# Substitutions in a helical minibinder against a SigE family sigma factor

The target was a SigE family RNA polymerase sigma factor from Actinomycetes, possibly a single domain of the protein. Sigma factors direct bacterial RNA polymerase to promoters.

Target sequence: MSHRDDDFVAYVDARGATLLRIARLLTAGDRHAAEDLVQTTLEKAYVAWPRIKRHDTQDAYVRSIMTRSAIDRTRRRQRRGEVLTDTVPESAHAPDGPEERDAVWSVLAALSARQRAVLVLRYYEDLSEAQIADALGCSPGTVKAHASRGVALMRELLADPSDLDATGPNR

The site was mostly helical, combining nonpolar and aromatic residues such as Leu20, Val104, Trp105, Tyr123, Tyr124 and Met154 with charged ones such as Arg21, Arg24 and Asp102. The binder was a 64-residue miniprotein.

Starting binder sequence: MKKDPRKKLKKKVRKQEKKYAKRYKKILEEGGPDAREELRELREEYLDVIDKIFEEYHREVLKE

Co-folded model of the target and the binder:
């Protein structure tokens, strides 16, 4: 009984920092959303923990849970219109250089949740296309297409930093 | 090309993850009345450092 609980706690102790880092990228820099994503991921992983047979597959399994949860979270927010309609928060009070730091985060936020997940796993976590396809439950061809589109958008948006207004689209 | 920016990123991130894990475990083992706040502060410090490492990585990738 407590052996499984101890094993899970040891995993969290060892990998918590990694999970928080990945979650921050998957939520496009929203630290509160990242903490919520980690909590959701760990809750699901705990439920599934007895079924994870091999110690060396724990990271891949938890990462898949987190990635899919991040995509689901974005879909629910889009269906409710909460994120898509809130482009100008009232927190424009301390622009302590968010334009420079926000350029990358703004680009990540502009990607679809699936495109973002593919780019994060490919370029920040250094997973192969096959590993990403397994994590997302799609074909490697689909992964390649999302990566290609995501990279193209990132290059376009980052090529002119003045076009990457942190508060959203310009015109 | 010359250096692999992802290899440099991974090395810097791994160092910070190890620092975080050690401090996290120490706070939990001590279990003082302020542990929850100390963990929150630890997370904020970690994310600040990670953000700087990612910003450096992005600048290196964009030089290409």
């Amino acid at each position: 009984m407590s052996h499984r609980d101890d094993d899970f706690v040891a995993y969290v102790d060892a990998r918590g920092a990694t999970l928080l880092r990945i979650a921050r990228l998957l939520t496009a820099g929203d630290r509160h959303a990242a903490e919520d994503l980690v909590q959701t991921t760990l809750e699901k992983a705990y439920v599934a923990w007895p079924r994870i047979k091999r110690h060396d597959t724990q990271d891949a399994y938890v990462r898949s849970i987190m990635t899919r949860s991040a995509i689901d979270r974005t879909r629910r927010r889009q269906r409710r219109g909460e994120v898509l309609t809130d482009t100008v928060p009232e927190s424009a009070h301390a622009p302590d250089g968010p334009e420079e730091r926000d350029a990358v985060w703004s680009v990540l936020a502009a990607l679809s949740a699936r495109q973002r997940a593919v780019l994060v796993l490919r370029y920040y976590e250094d997973l192969s296309e096959a590993q990403i396809a397994d994590a997302l439950g799609c074909s490697p061809g689909t992964v390649k297409a999302h990566a290609s589109r995501g990279v193209a958008l990132m290059r376009e948006l980052l090529a002119d930093p003045s076009d990457l207004d942190a508060t959203g689209p310009n015109r | 090309m010359k250096k692999d920016p992802r290899k440099k990123l991974k090395k810097k991130v791994r160092k910070q993850e190890k620092k975080y894990a050690k401090r996290y475990k120490k706070i939990l083992e001590e279990g003082g009345p302020d542990a929850r706040e100390e963990l929150r502060e630890l997370r904020e410090e970690y994310l600040d450092v990670i953000d700087k490492i990612f910003e450096e990585y992005h600048r290196e990738v964009l030089k290409e």

All structures and changes in binding described here were predicted by computation, and none was measured. Each mutant was made from the best design so far, called the parent, and compared with it.

## 1. Y57F

With Y57F, the binder's predicted engagement with the target was about the same. Neither the starting design nor this mutant could be placed confidently on the target, so removing the hydroxyl from this helix 2 residue had no structural interpretation. The parent stayed.

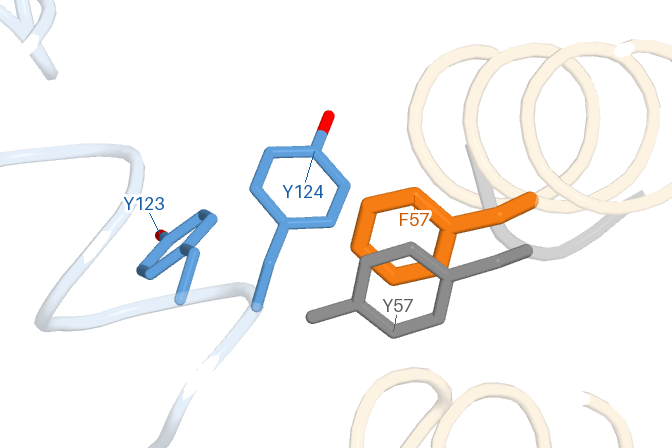
Y57F, with the old side chain in gray, the new one in orange, and target Tyr123 and Tyr124 in blue. Here and below, any dashes link polar atoms that lie close in one sampled model; the text goes by what most predictions agree on, which may be fewer bonds.

## 2. E17L

Carrying E17L, the binder was predicted to bind less tightly. A helix 1 carboxylate became a hydrophobic side chain, but without a reliable pose the loss could not be traced to any contact. Binder Glu17 was kept.

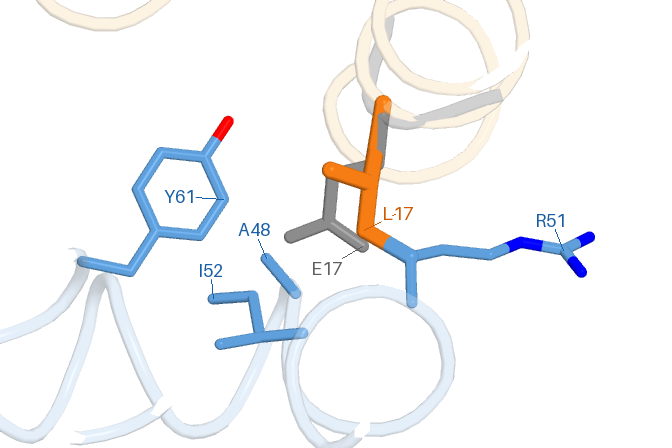
E17L near target Ala48, Arg51, Ile52 and Tyr61, with the old binder laid onto the new pose.

## 3. L47K

Predicted binding went down with L47K. The substitution put a positive charge at a nonpolar position on helix 2. The binder's placement remained uncertain, leaving the cause open, and the mutant was dropped.

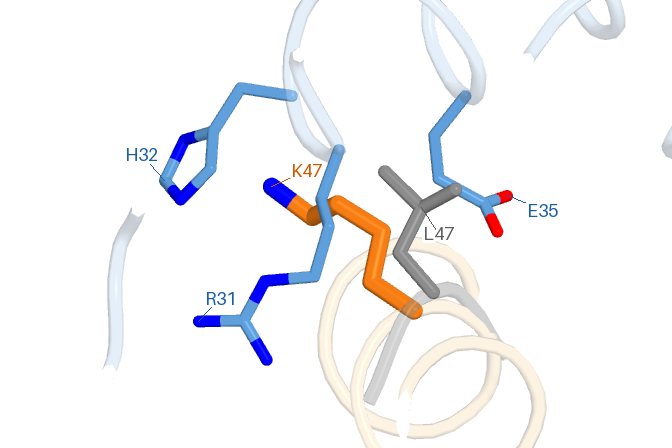
L47K near target Arg31, His32 and Glu35, with the old binder laid onto the new pose.

## 4. R43Y

Exchanging a charge for an aromatic ring on helix 2, R43Y weakened modelled binding. Again there was no trustworthy complex to explain why, and the starting design remained the parent.

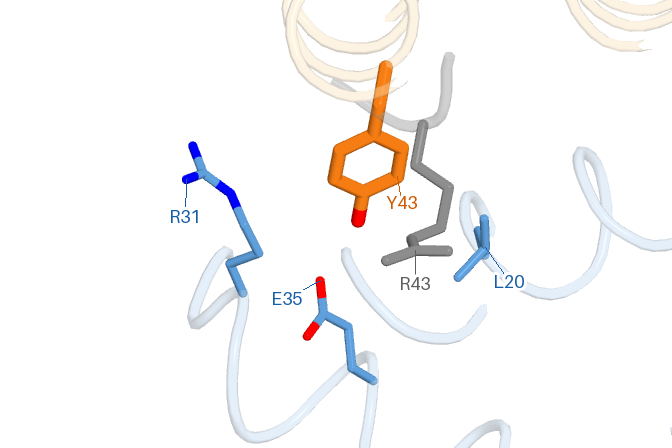
R43Y with target Leu20, Arg31 and Glu35.

## 5. H58W

H58W gave a better predicted binder than the parent. A confident pose now emerged, with binder Trp58 on helix 2 lying against target Val104, Tyr123 and Met154. The indole, larger and more hydrophobic than an imidazole, plausibly buried enough of this patch to anchor the helix. This mutant became the parent.

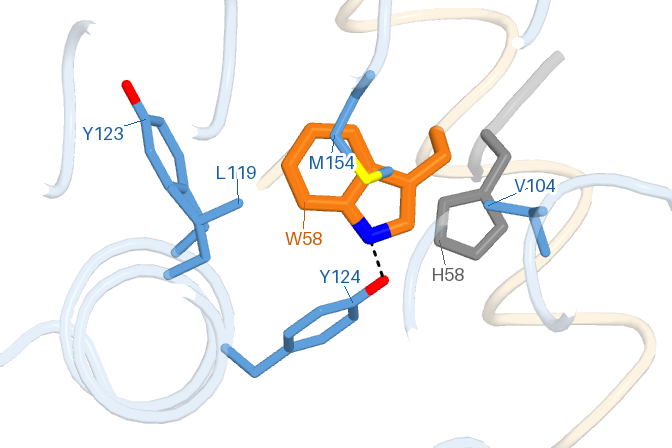
H58W among target Val104, Leu119, Tyr123, Tyr124 and Met154.

## 6. F54Y

The F54Y mutant was expected to bind about as strongly as the parent. Either ring, projecting from helix 2, touched target Arg21, Leu25, Trp105 and Tyr124, and the added hydroxyl found no hydrogen bond across the interface. Binder Trp58 gained contact with target Leu158, while binder Glu55 lost its hydrogen bond and packing with target Trp105. The substitution was not kept.

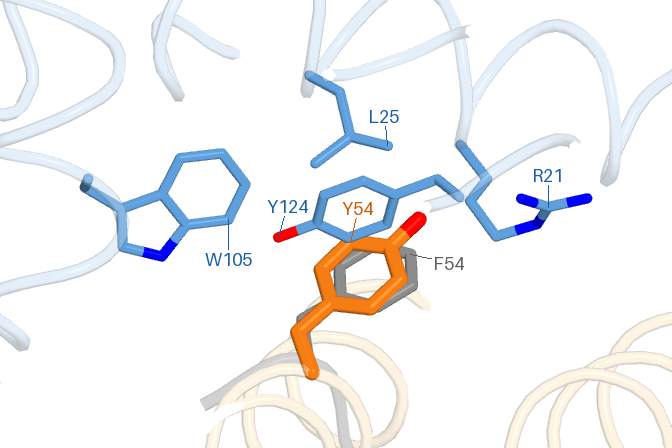
F54Y with target Arg21, Leu25, Trp105 and Tyr124.

## 7. Y20N

When the binder took on Y20N, its computed engagement was impaired. Binder Tyr20 on helix 1 had rested against target Ala17, and with the short, polar asparagine the pose became uncertain. The ring may have helped seat this end of the binder, and it was retained.

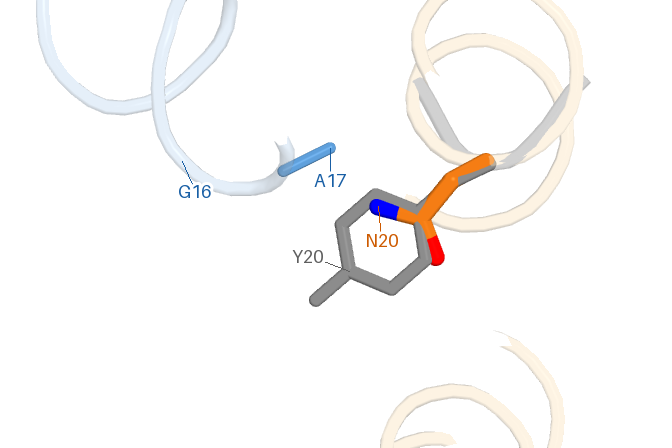
Y20N near target Gly16 and Ala17, with the mutant laid onto the earlier design's pose.

## 8. D51Y

With D51Y, the modelled binder appeared to hold the target less tightly. Binder Asp51 on helix 2 had formed salt bridges with target Arg24 and Arg31 and touched Trp105, whereas the mutant had no well-defined placement. Losing the charge that complemented those arginines probably mattered, although the added bulk could also have contributed. Asp51 stayed.

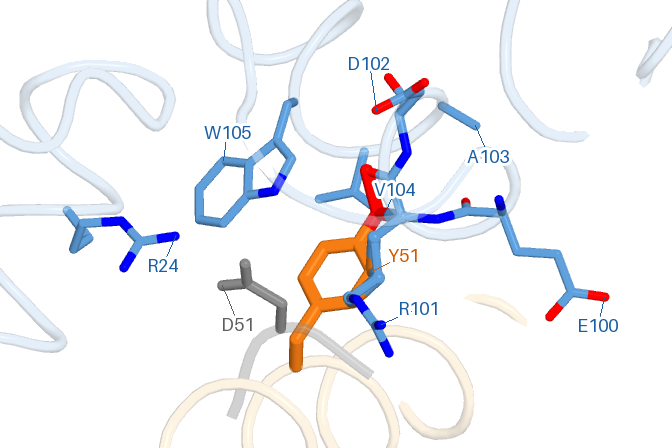
D51Y with target Arg24 and the stretch from Glu100 to Trp105.

## 9. F54A

Predicted binding went up greatly with F54A. Where the phenyl ring had met target Arg21, Leu25, Trp105 and Tyr124, the methyl group touched only Trp105. However, binder Trp58 now reached target Leu108, and binder Lys10 hydrogen-bonded to the backbone of target Tyr123 and lay against Tyr124. The losses included a salt bridge from binder Arg6 to target Asp126 and packing of binder Leu9 against target Tyr124.

One reading is that the ring, for all its contacts, had propped the surfaces apart, and that removing it let the binder settle. F54A joined H58W in the parent.

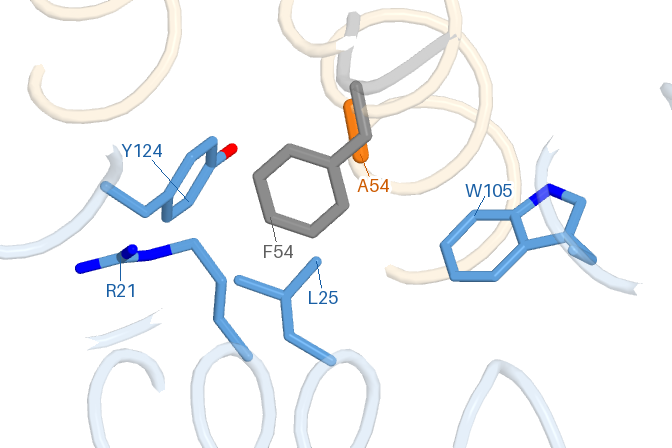
F54A with target Arg21, Leu25, Trp105 and Tyr124.

## 10. Y46F

Removing a hydroxyl on helix 2, Y46F weakened predicted binding. Binder Tyr46 had both packed against target Ala17 and hydrogen-bonded to its backbone. Phenylalanine kept only the packing, which pointed to the hydrogen bond as the useful feature. The parent was unchanged.

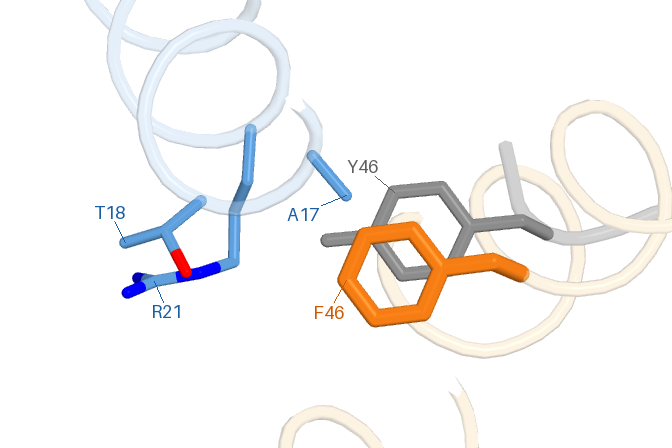
Y46F with target Ala17, Thr18 and Arg21.

## 11. Y46V

Y46V made a poorer predicted binder than the parent. Valine likewise lost the backbone hydrogen bond, and it only grazed target Ala17. Among other shifts, binder Glu44 came near the like-charged target Glu35, and binder Leu62 left target Val151. Together, the substitutions at this position suggested a need for a hydroxyl held out at a ring's length, and Tyr46 stayed.

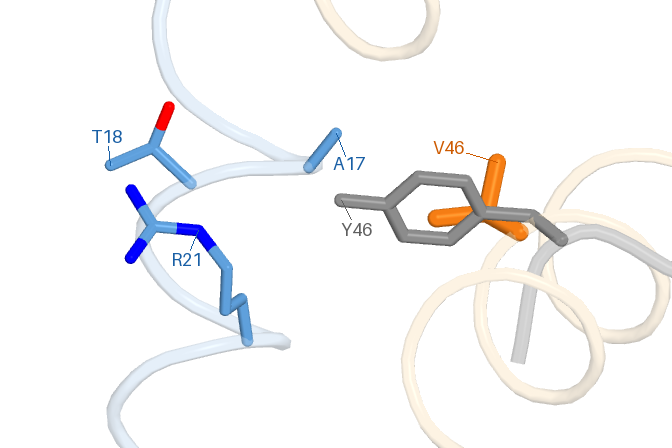
Y46V with target Ala17, Thr18 and Arg21.

## 12. L47V

The L47V mutant was predicted to bind more strongly. Valine kept leucine's contacts with target Leu20 and Arg24 but no longer touched Arg31, and binder Lys10 gained a hydrogen bond to the backbone of target Tyr124. A compact nonpolar group may have fitted better here. That would also agree with the earlier result for lysine, which is long and would share the charge of the nearby arginines. L47V was carried forward.

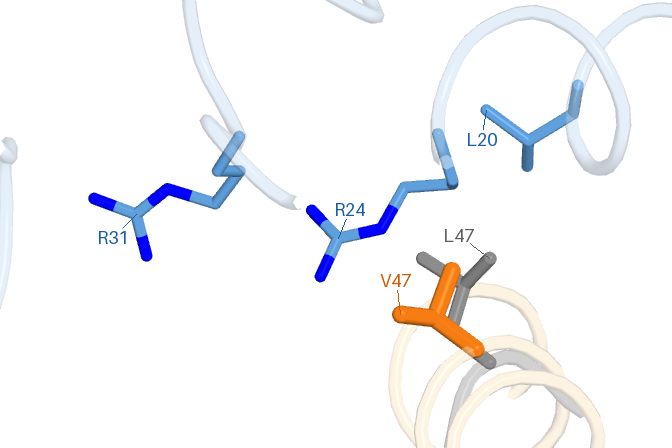
L47V with target Leu20, Arg24 and Arg31.

## 13. I50Y

Once the binder took on I50Y, its predicted engagement was severely impaired. Binder Ile50 on helix 2 had leaned on target Arg21, and tyrosine extended to Ala17 as well. Binder Glu17 lost contact with that alanine, while binder Tyr46 lost both its hydrogen bond there and its packing against target Leu20. The ring seemed to have crowded out its neighbours, and the mutant was discarded.

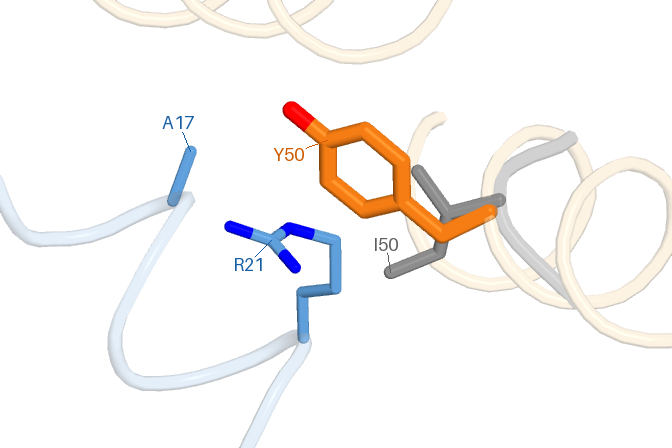
I50Y with target Ala17 and Arg21.

## 14. A54I

With A54I, the binder was computed to bind less tightly. Isoleucine kept the contact with target Trp105, added Leu25 and Tyr124, and made a backbone hydrogen bond to Tyr124, yet binder Trp58 lost touch with target Val120. As with phenylalanine and tyrosine, bulk here apparently gained local contacts at the expense of the tryptophan's fit. Ala54 remained.

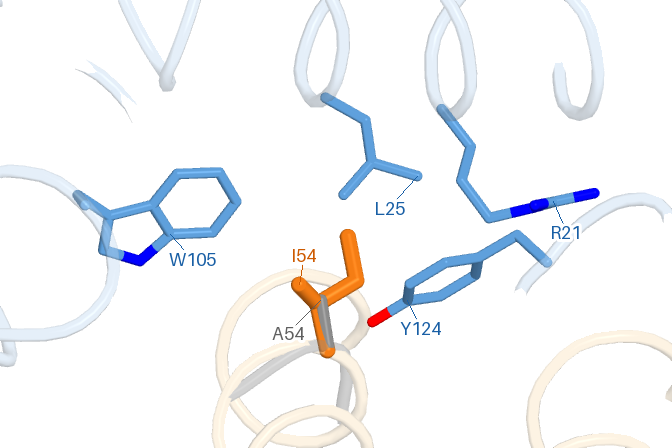
A54I with target Arg21, Leu25, Trp105 and Tyr124.

## 15. V61I

Predicted binding stayed about level with V61I. Both side chains, near the end of helix 2, rested on target Tyr123, so the extra carbon found no new partner. Binder Glu55 replaced Arg59 against target Val104, and binder Lys10 lost its hydrogen bond to target Tyr124, with no clear net effect. The parent kept Val61.

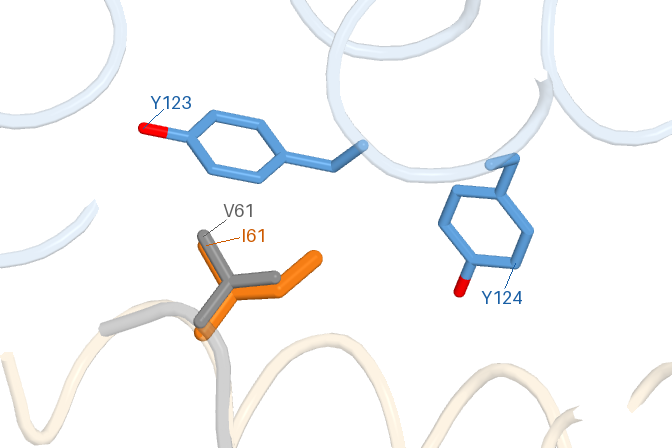
V61I with target Tyr123 and Tyr124.

## 16. R59N

Shortening and neutralizing a helix 2 side chain, R59N weakened modelled binding. Binder Arg59 had formed a salt bridge with target Asp102 and lain against Val104, whereas asparagine offered only a hydrogen bond to Asp102. Binder Trp58 also left target Leu108, and the helix 1 contacts rearranged. The arginine's charge and reach probably both helped, and it was kept.

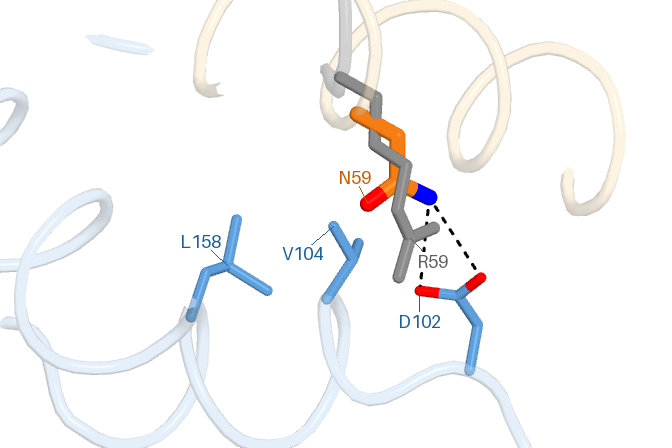
R59N with target Asp102, Val104 and Leu158.

## The resulting design

The best design carried H58W+F54A+L47V. It was predicted to bind far better than the starting design and had a confidently modelled interface.

Final binder sequence: MKKDPRKKLKKKVRKQEKKYAKRYKKILEEGGPDAREELRELREEYVDVIDKIAEEYWREVLKE

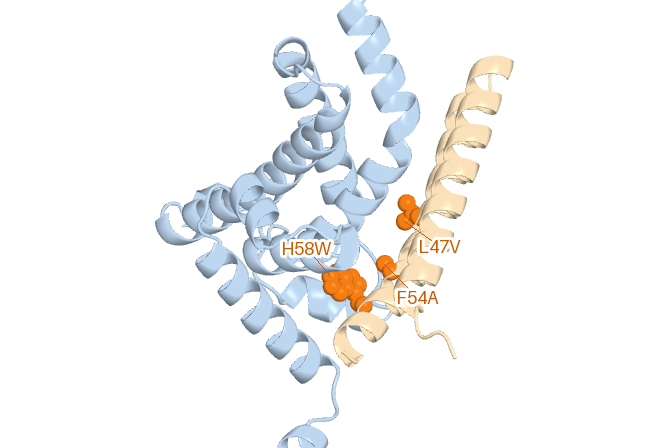
The final complex, with the target in pale blue, the binder in pale orange, and the H58W+F54A+L47V side chains as orange spheres.

## What this target wants from a binder

The predictions favored an interface carried mainly by helix 2, with a large aromatic anchor and a small residue one turn before it. In the final model, binder Trp58 sat among target Val104, Leu108, Leu119, Val120, Tyr123 and Met154, while binder Ala54 met target Trp105. Binder Tyr57, Val61 and Leu62 extended this packing, and position 61 tolerated isoleucine. Toward target Leu20, Arg21 and Arg24, the preferred side chains were compact and aliphatic: valine at 47 and isoleucine at 50.

Around this core, the models favored matched polar groups: the hydroxyl of binder Tyr46 for the backbone of target Ala17, an acid at 51 for target Arg24, and a long basic side chain at 59 for target Asp102. From helix 1, Tyr20 covered target Ala17, while Glu17 and Lys10 paired with target Arg21 and Asp126, respectively.

The predictions argued against removing the polar partners at 46, 51 and 59, or the ring at 20. They also disfavored bulk beyond isoleucine at 50 or alanine at 54, where larger side chains touched more of the target but seemed to unseat more valuable contacts nearby.